Scientist: The target is ribose 1,5-bisphosphate phosphokinase PhnN from Devosiaceae: MTGIFVAVVGPSGVGKDSLIAFARARFEGSGRVTFVKRVVTREAHGGSEDHDSMDGAAFAAAEAAGQFALNWDAHGLRYGLPIALENDLQAGRAVVANLSRAVIPALVERYPHAVVVSVVADRDVIAQRLANRGRETEESIQRRLDRSVGDRLPASTVRIDNSGDLAVAGEQFVRLLQDVTAAVRA

The starting design is a nanobody: QVQLQESGGGLVQPGGSLRLSCAASGSGIIFLGGGWYRQTPGNQRELVATIEHSGNTNYADSLKGRFTISRENAENTVYLQMNSLKPEDTAIYYCKYLLLRVGRRPEDYWGQGTQVTVSS

This is the structural model for those sequences.
Amino acid sequence: MTGIFVAVVGPSGVGKDSLIAFARARFEGSGRVTFVKRVVTREAHGGSEDHDSMDGAAFAAAEAAGQFALNWDAHGLRYGLPIALENDLQAGRAVVANLSRAVIPALVERYPHAVVVSVVADRDVIAQRLANRGRETEESIQRRLDRSVGDRLPASTVRIDNSGDLAVAGEQFVRLLQDVTAAVRA
Amino acid sequence: QVQLQESGGGLVQPGGSLRLSCAASGSGIIFLGGGWYRQTPGNQRELVATIEHSGNTNYADSLKGRFTISRENAENTVYLQMNSLKPEDTAIYYCKYLLLRVGRRPEDYWGQGTQVTVSS
């Protein structure tokens, strides 16, 4: 039975990566969930190499070789999800990825059973988190990308509030992933 | 097949209480969220209360403090406790579930509705 794609969306500073890391630690070694990183293009001289990034020429070659399950362009950057995630779905594993809202229409078209998780937080919490990280270029671009498509998500979107203790939101996300993986195995 | 079974409606005096329940049945269903809505003749359905997968609840402002939504995980059942009922609460009450089913997109399912009448 094919596994479920779980897309995690939300504004920069809401704590998507922290929430995903919490869940990754809980599912480590289980074989039930695969956590996928986005690949993003970087400047010609490695100014943003601390993420899963590649230069534009390498990205174009990977695209031509069919190495992305989904890819998209925004504001001079290119993004991709590695095609290998489809092996995980075919094996019945849930797949979790941090995506922008702009990608959700394409995601649902390709993976109609996908579950979209919208992570929200109080405005002042978001502002403090962004100040602590120094406004990284990738995050600034993500905010711009989200605005260019608008804020509408499928009516079926599941909301998780990450304004408070990470463990509270983390347990809610873990419970969702437990439910989603149980549905596939049933 | 997914079926939602509402119960607990009926006739009650002003100031009384009712407890509505909505049980979801079917194999391979996963609760993603639920709620209660109500409708009077000639009007659109209006939100009464929701309960999210997380357990967080929301209520229509005018009903806060009188109505309580809750969920029984073991039975796939969502409840609406209605206290201090008033004639203006008379309506058909519908439960709604957001469910994930194997082989289907996540989508809303609605009950058939249960009548609540607050009057003499």

How does it sit?

Colleague: Every structure and outcome here is computed rather than measured. Numbering runs sequentially along each chain, without an antibody scheme.

In the binder's CDR1, I30 rests against target A183 and L32 against target V158. In CDR2, E52 forms a salt bridge with target R159, and S54 meets target Q172. Between them, H53 lies along a target helix at R175 and L176 and hydrogen-bonds to its D179. In CDR3, L98 contacts target S156, V102 target M1 and A183, and P106 target H113 and S156. The backbone of binder R104 hydrogen-bonds to target H113.

Scientist: Call the best design so far the parent sequence. What does L32F in CDR1 do?

Colleague: It gives a large predicted loss. Leucine sits against V158 on a target strand, whereas the phenylalanine variant cannot be placed reliably. The rigid ring may be too bulky there.

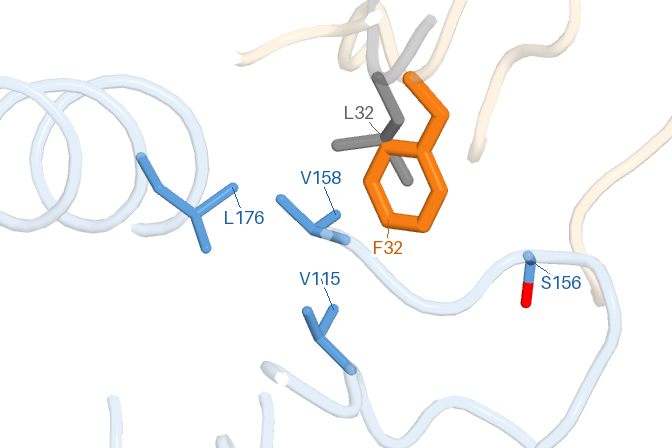
Binder L32F near target V115, S156, V158 and L176, with the old side chain gray, the new one orange and target residues blue. The close-ups each come from a single predicted structure, whose polar contacts are dashed; the text goes by what most predictions agree on, which may be fewer bonds.

Scientist: What about S54K/R104G, spanning CDR2 and CDR3?

Colleague: The pair underperforms badly in silico. The old residues contact target Q172 and H113, and no dependable pose emerges without them. Lysine may crowd the helix, or glycine may loosen CDR3, but this round cannot separate the two.

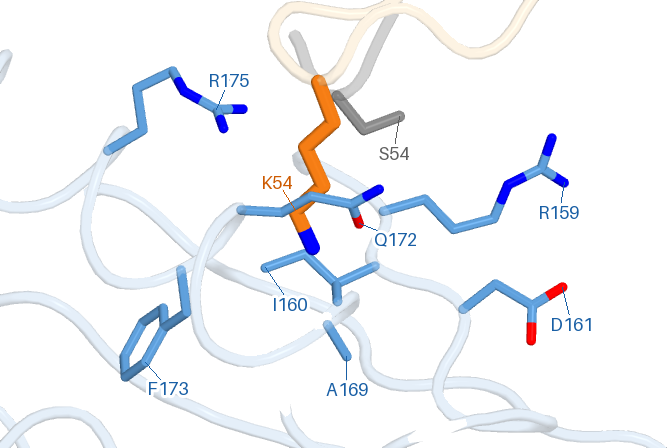
S54K laid onto the parent's pose, near target R159, I160, Q172 and R175.

Scientist: And E52W/N58W in CDR2?

Colleague: A large predicted loss, with an uncertain pose. Binder E52 pairs with target R159, which binder N58 only grazes. Removing the negative charge could be responsible, as could adding two big rings.

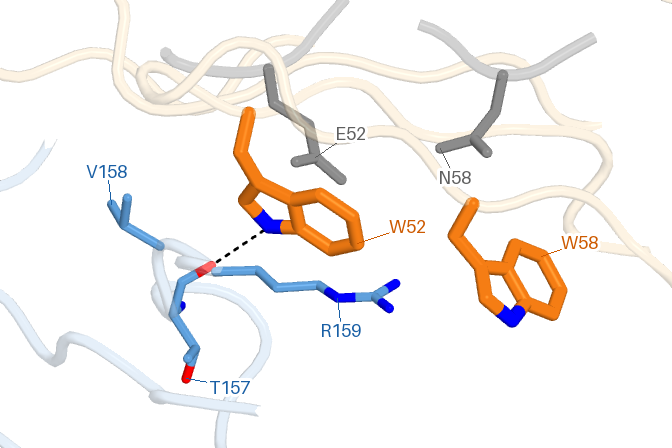
E52W/N58W beside target T157, V158 and R159.

Scientist: How does R104Y fare?

Colleague: It underperforms the parent sequence in silico. Arginine's backbone bonds to target H113, while the variant has no settled placement. Tyrosine has the same backbone atoms, so that contact alone doesn't explain the loss.

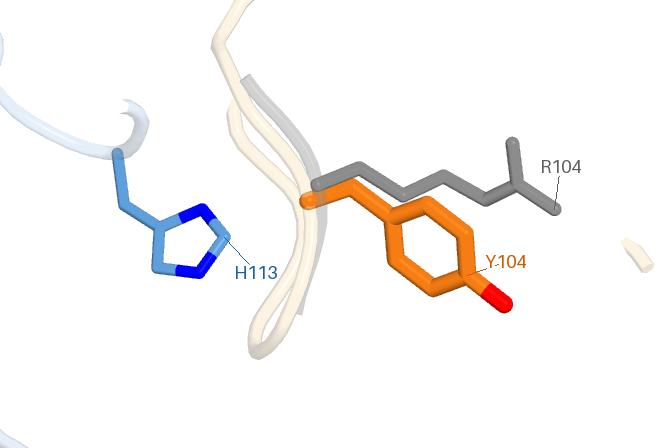
R104Y beside target H113.

Scientist: What happens with E52N?

Colleague: The predicted loss is large, and the pose becomes unreliable. Asparagine is polar, but shorter than glutamate and neutral, which suggests that the salt bridge to target R159 matters.

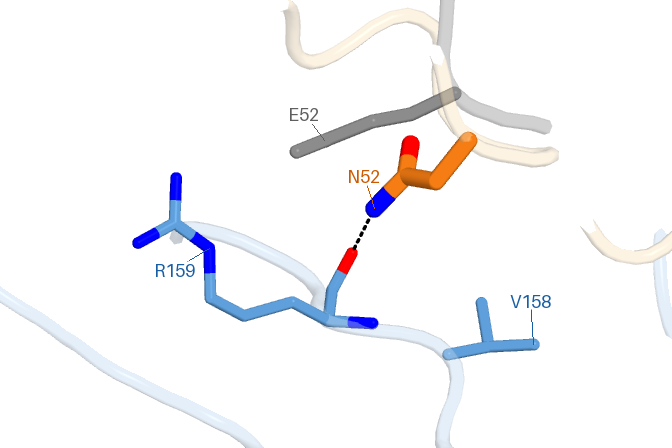
E52N beside target V158 and R159.

Scientist: And P106N in CDR3?

Colleague: It underperforms by a wide margin in silico. Proline nestles against target H113 and S156, and asparagine yields no trustworthy pose. Proline's ring may hold the loop in shape.

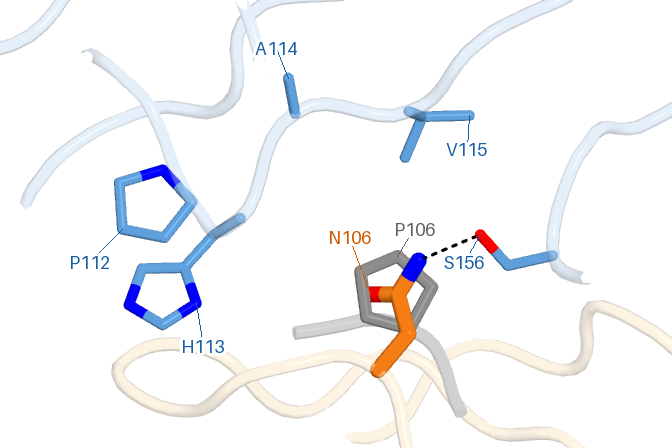
P106N near target P112, H113 and S156.

Scientist: What comes of G28N/H53Y, in CDR1 and CDR2?

Colleague: A predicted gain, so both enter the parent sequence. Glycine has no lasting contact, but asparagine meets target M1 and A186 and hydrogen-bonds to the target backbone at A183 and A186. Tyrosine keeps histidine's contacts with target L176 and D179, trades R175 for V158, and adds a hydrogen bond to the L176 backbone.

Elsewhere, binder V102 gains target V184, while binder L32 and S54 lose their packing and R104 its backbone bond. An amide securing the target's tail and a larger ring covering its helix could both help, though neither is tested alone here.

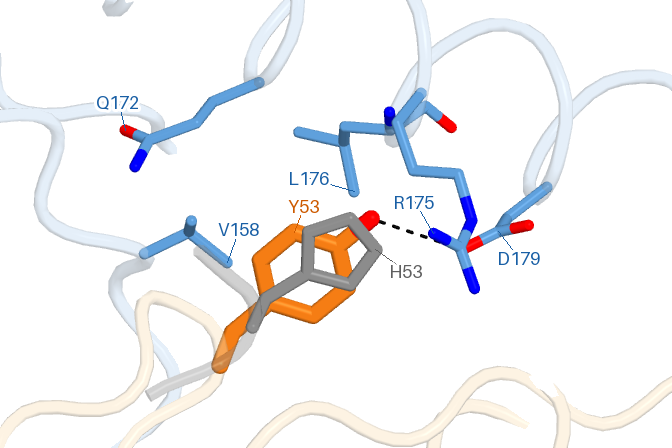
H53Y among target V158, R175, L176 and D179.

Scientist: How about E52I/N56L in CDR2?

Colleague: That brings a large predicted loss and no clear pose. Binder E52 bridges to target R159, and binder N56 brushes it. Hydrophobic replacements presumably leave that charge without a partner.

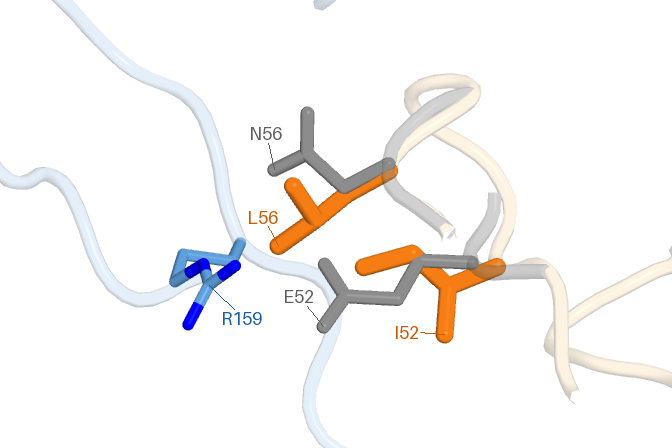
E52I/N56L laid onto the parent's pose, beside target R159.

Scientist: What does N28T do?

Colleague: It underperforms heavily in silico. Threonine only leans on target A183, giving up the M1 and A186 contacts and the backbone bonds. Its short, branched side chain probably cannot match the amide's reach.

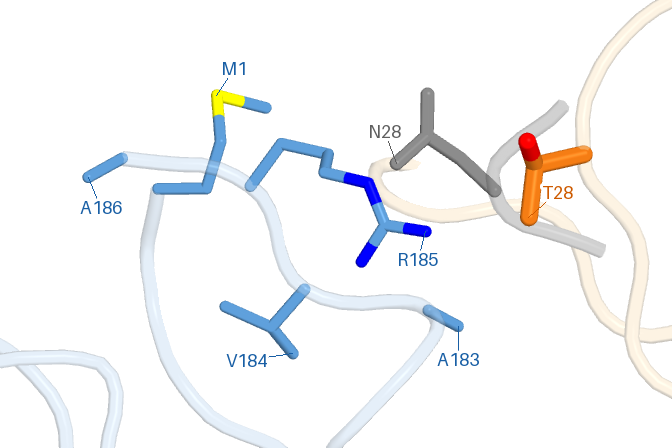
N28T near target M1, A183 and A186.

Scientist: And E52W by itself?

Colleague: A large predicted loss. Tryptophan cannot form the salt bridge to target R159, and the binder's placement becomes doubtful even without N58W.

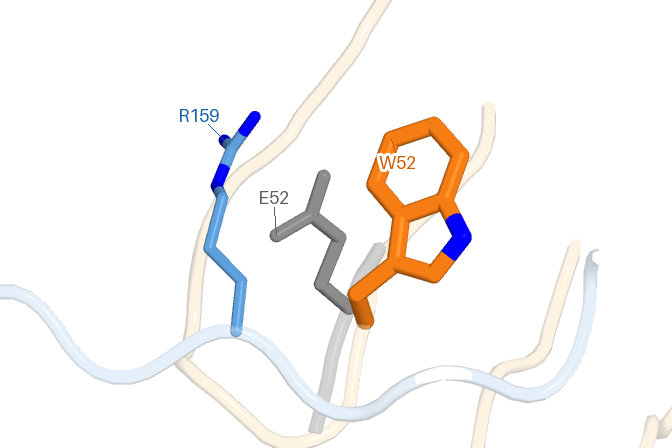
E52W laid onto the parent's pose, beside target R159.

Scientist: What about L100Y in CDR3?

Colleague: It strongly underperforms in silico. Leucine fits against target I4 and H113, while tyrosine gives no convincing pose. That spot may not accommodate a longer ring with a polar tip.

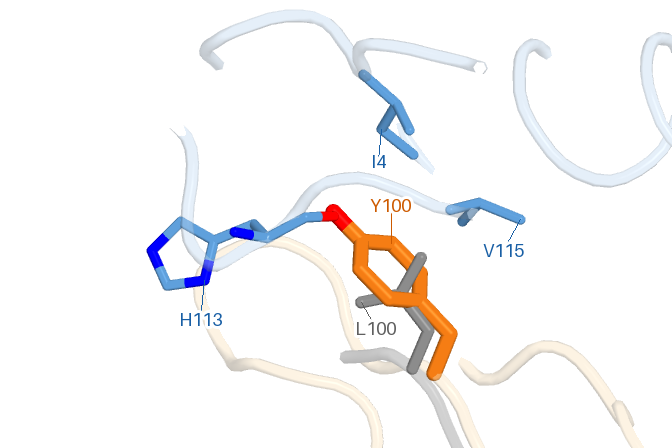
L100Y near target I4, H113 and V115.

Scientist: How does R104Y fare on the current parent sequence?

Colleague: Here it outperforms in silico and is carried forward. Arginine now only skims target H113, and tyrosine just skims P112 and H113, so local contacts explain little. Farther away, binder Y53 gains packing and a backbone hydrogen bond with target R175. Perhaps position 104 is freer to change once its own backbone bond has gone. The same substitution can go either way in different backgrounds.

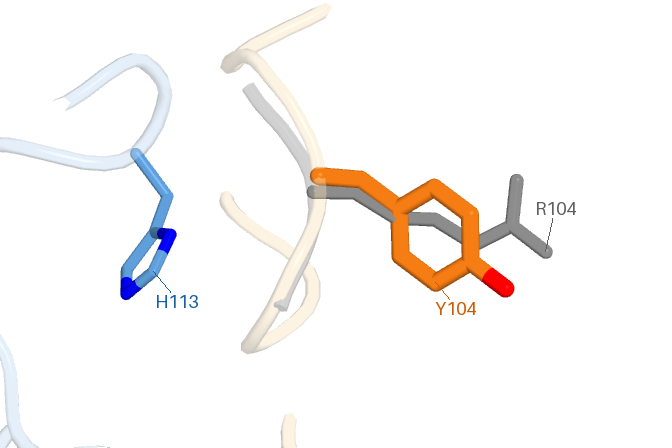
R104Y next to target H113.

Scientist: And I30V/Y53Q, in CDR1 and CDR2?

Colleague: The predicted loss is large, with no reliable pose. Isoleucine covers target D179, V180 and A183, while tyrosine contacts target V158, R175, L176 and D179. Both substitutions remove nonpolar surface from against the helix, so either could be responsible.

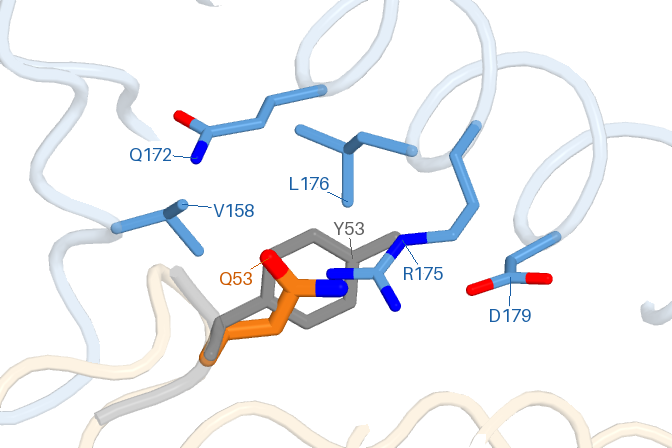
Y53Q laid onto the parent's pose, near target V158, R175, L176 and D179.

Scientist: What does S54V do in CDR2?

Colleague: It gives a predicted gain and joins the parent sequence. Serine hardly reaches target R159 and Q172, whereas valine settles against Q172, although binder Y53 stops packing against target R175. Valine's methyl groups probably suit the nonpolar stem of the glutamine.

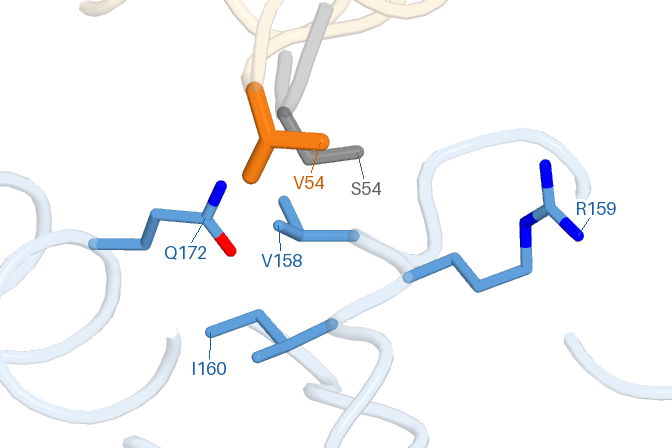
S54V near target V158, R159, I160 and Q172.

Scientist: What about N28G/V54S?

Colleague: It underperforms sharply in silico. Glycine merely grazes target A183 and A186, without asparagine's hydrogen bonds, and serine makes only faint contact with target R159 and Q172. The earlier single substitutions suggest that both reversions contribute.

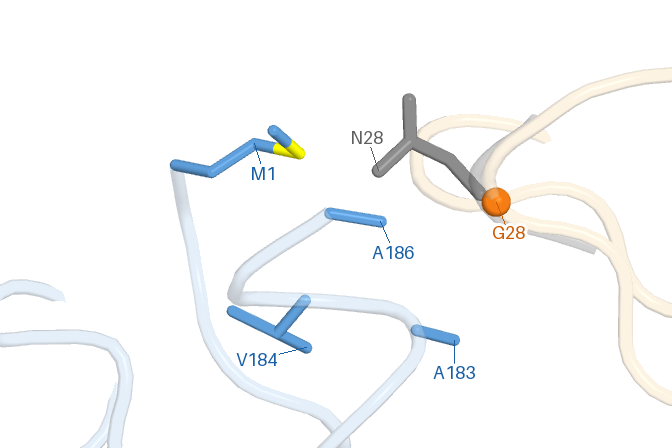
N28G near target M1, A183, V184 and A186.

Scientist: And I29Y/V54L, in CDR1 and CDR2?

Colleague: A large predicted loss. Leucine reaches target V158 and I160 as well as Q172, and binder L32 picks up target S156. However, tyrosine loses isoleucine's light touch on target A183, and binder N28 loses target M1 and its bonds to the target backbone. The extra packing may come with a shift that unseats CDR1, though either substitution could cause that.

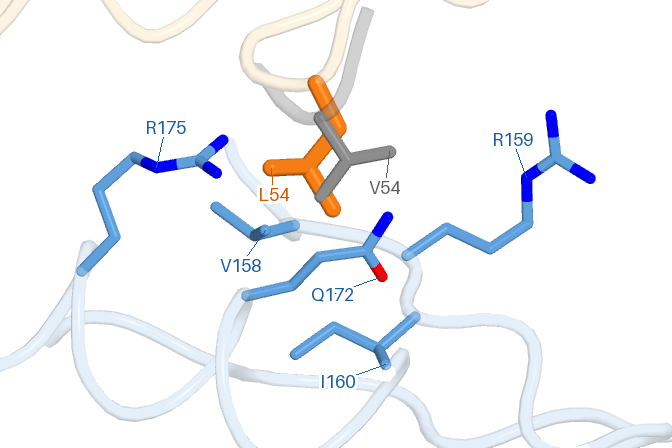
V54L near target V158, I160 and Q172.

Scientist: Which design is best overall?

Colleague: The one carrying G28N/H53Y/S54V/R104Y, which far outperforms the start in silico and has a confidently predicted interface: QVQLQESGGGLVQPGGSLRLSCAASGSNIIFLGGGWYRQTPGNQRELVATIEYVGNTNYADSLKGRFTISRENAENTVYLQMNSLKPEDTAIYYCKYLLLRVGYRPEDYWGQGTQVTVSS

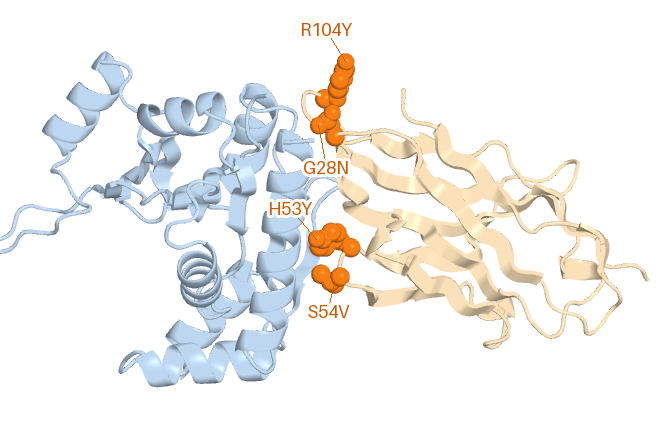
The final complex, with the target pale blue, the binder pale orange and side chains that differ from the start as orange spheres.

Scientist: So what does this target want from a binder?

Colleague: The predictions favor polar anchors surrounded by closely fitting nonpolar side chains. The anchors are glutamate at binder position 52, pairing with target R159, and asparagine at 28, bonding to the backbone of the target's tail. Along the target helix, they favor valine at 54 against Q172. Binder Y53, on target L176 and D179, and binder I30, on target V180 and A183, also look useful, though neither changes alone in any round.

In CDR3, binder L98, L100, V102 and P106 supply nonpolar contact with the target's loops and helix end, and R105 rests on target P112. Tyrosine at 104 is favored only with G28N/H53Y in place.

The predictions argue against neutral residues at 52, a shorter side chain at 28, the aromatic replacements tried at 32 and 100, and asparagine for the proline at 106. They also disfavor extra packing that comes at the cost of the anchoring hydrogen bonds.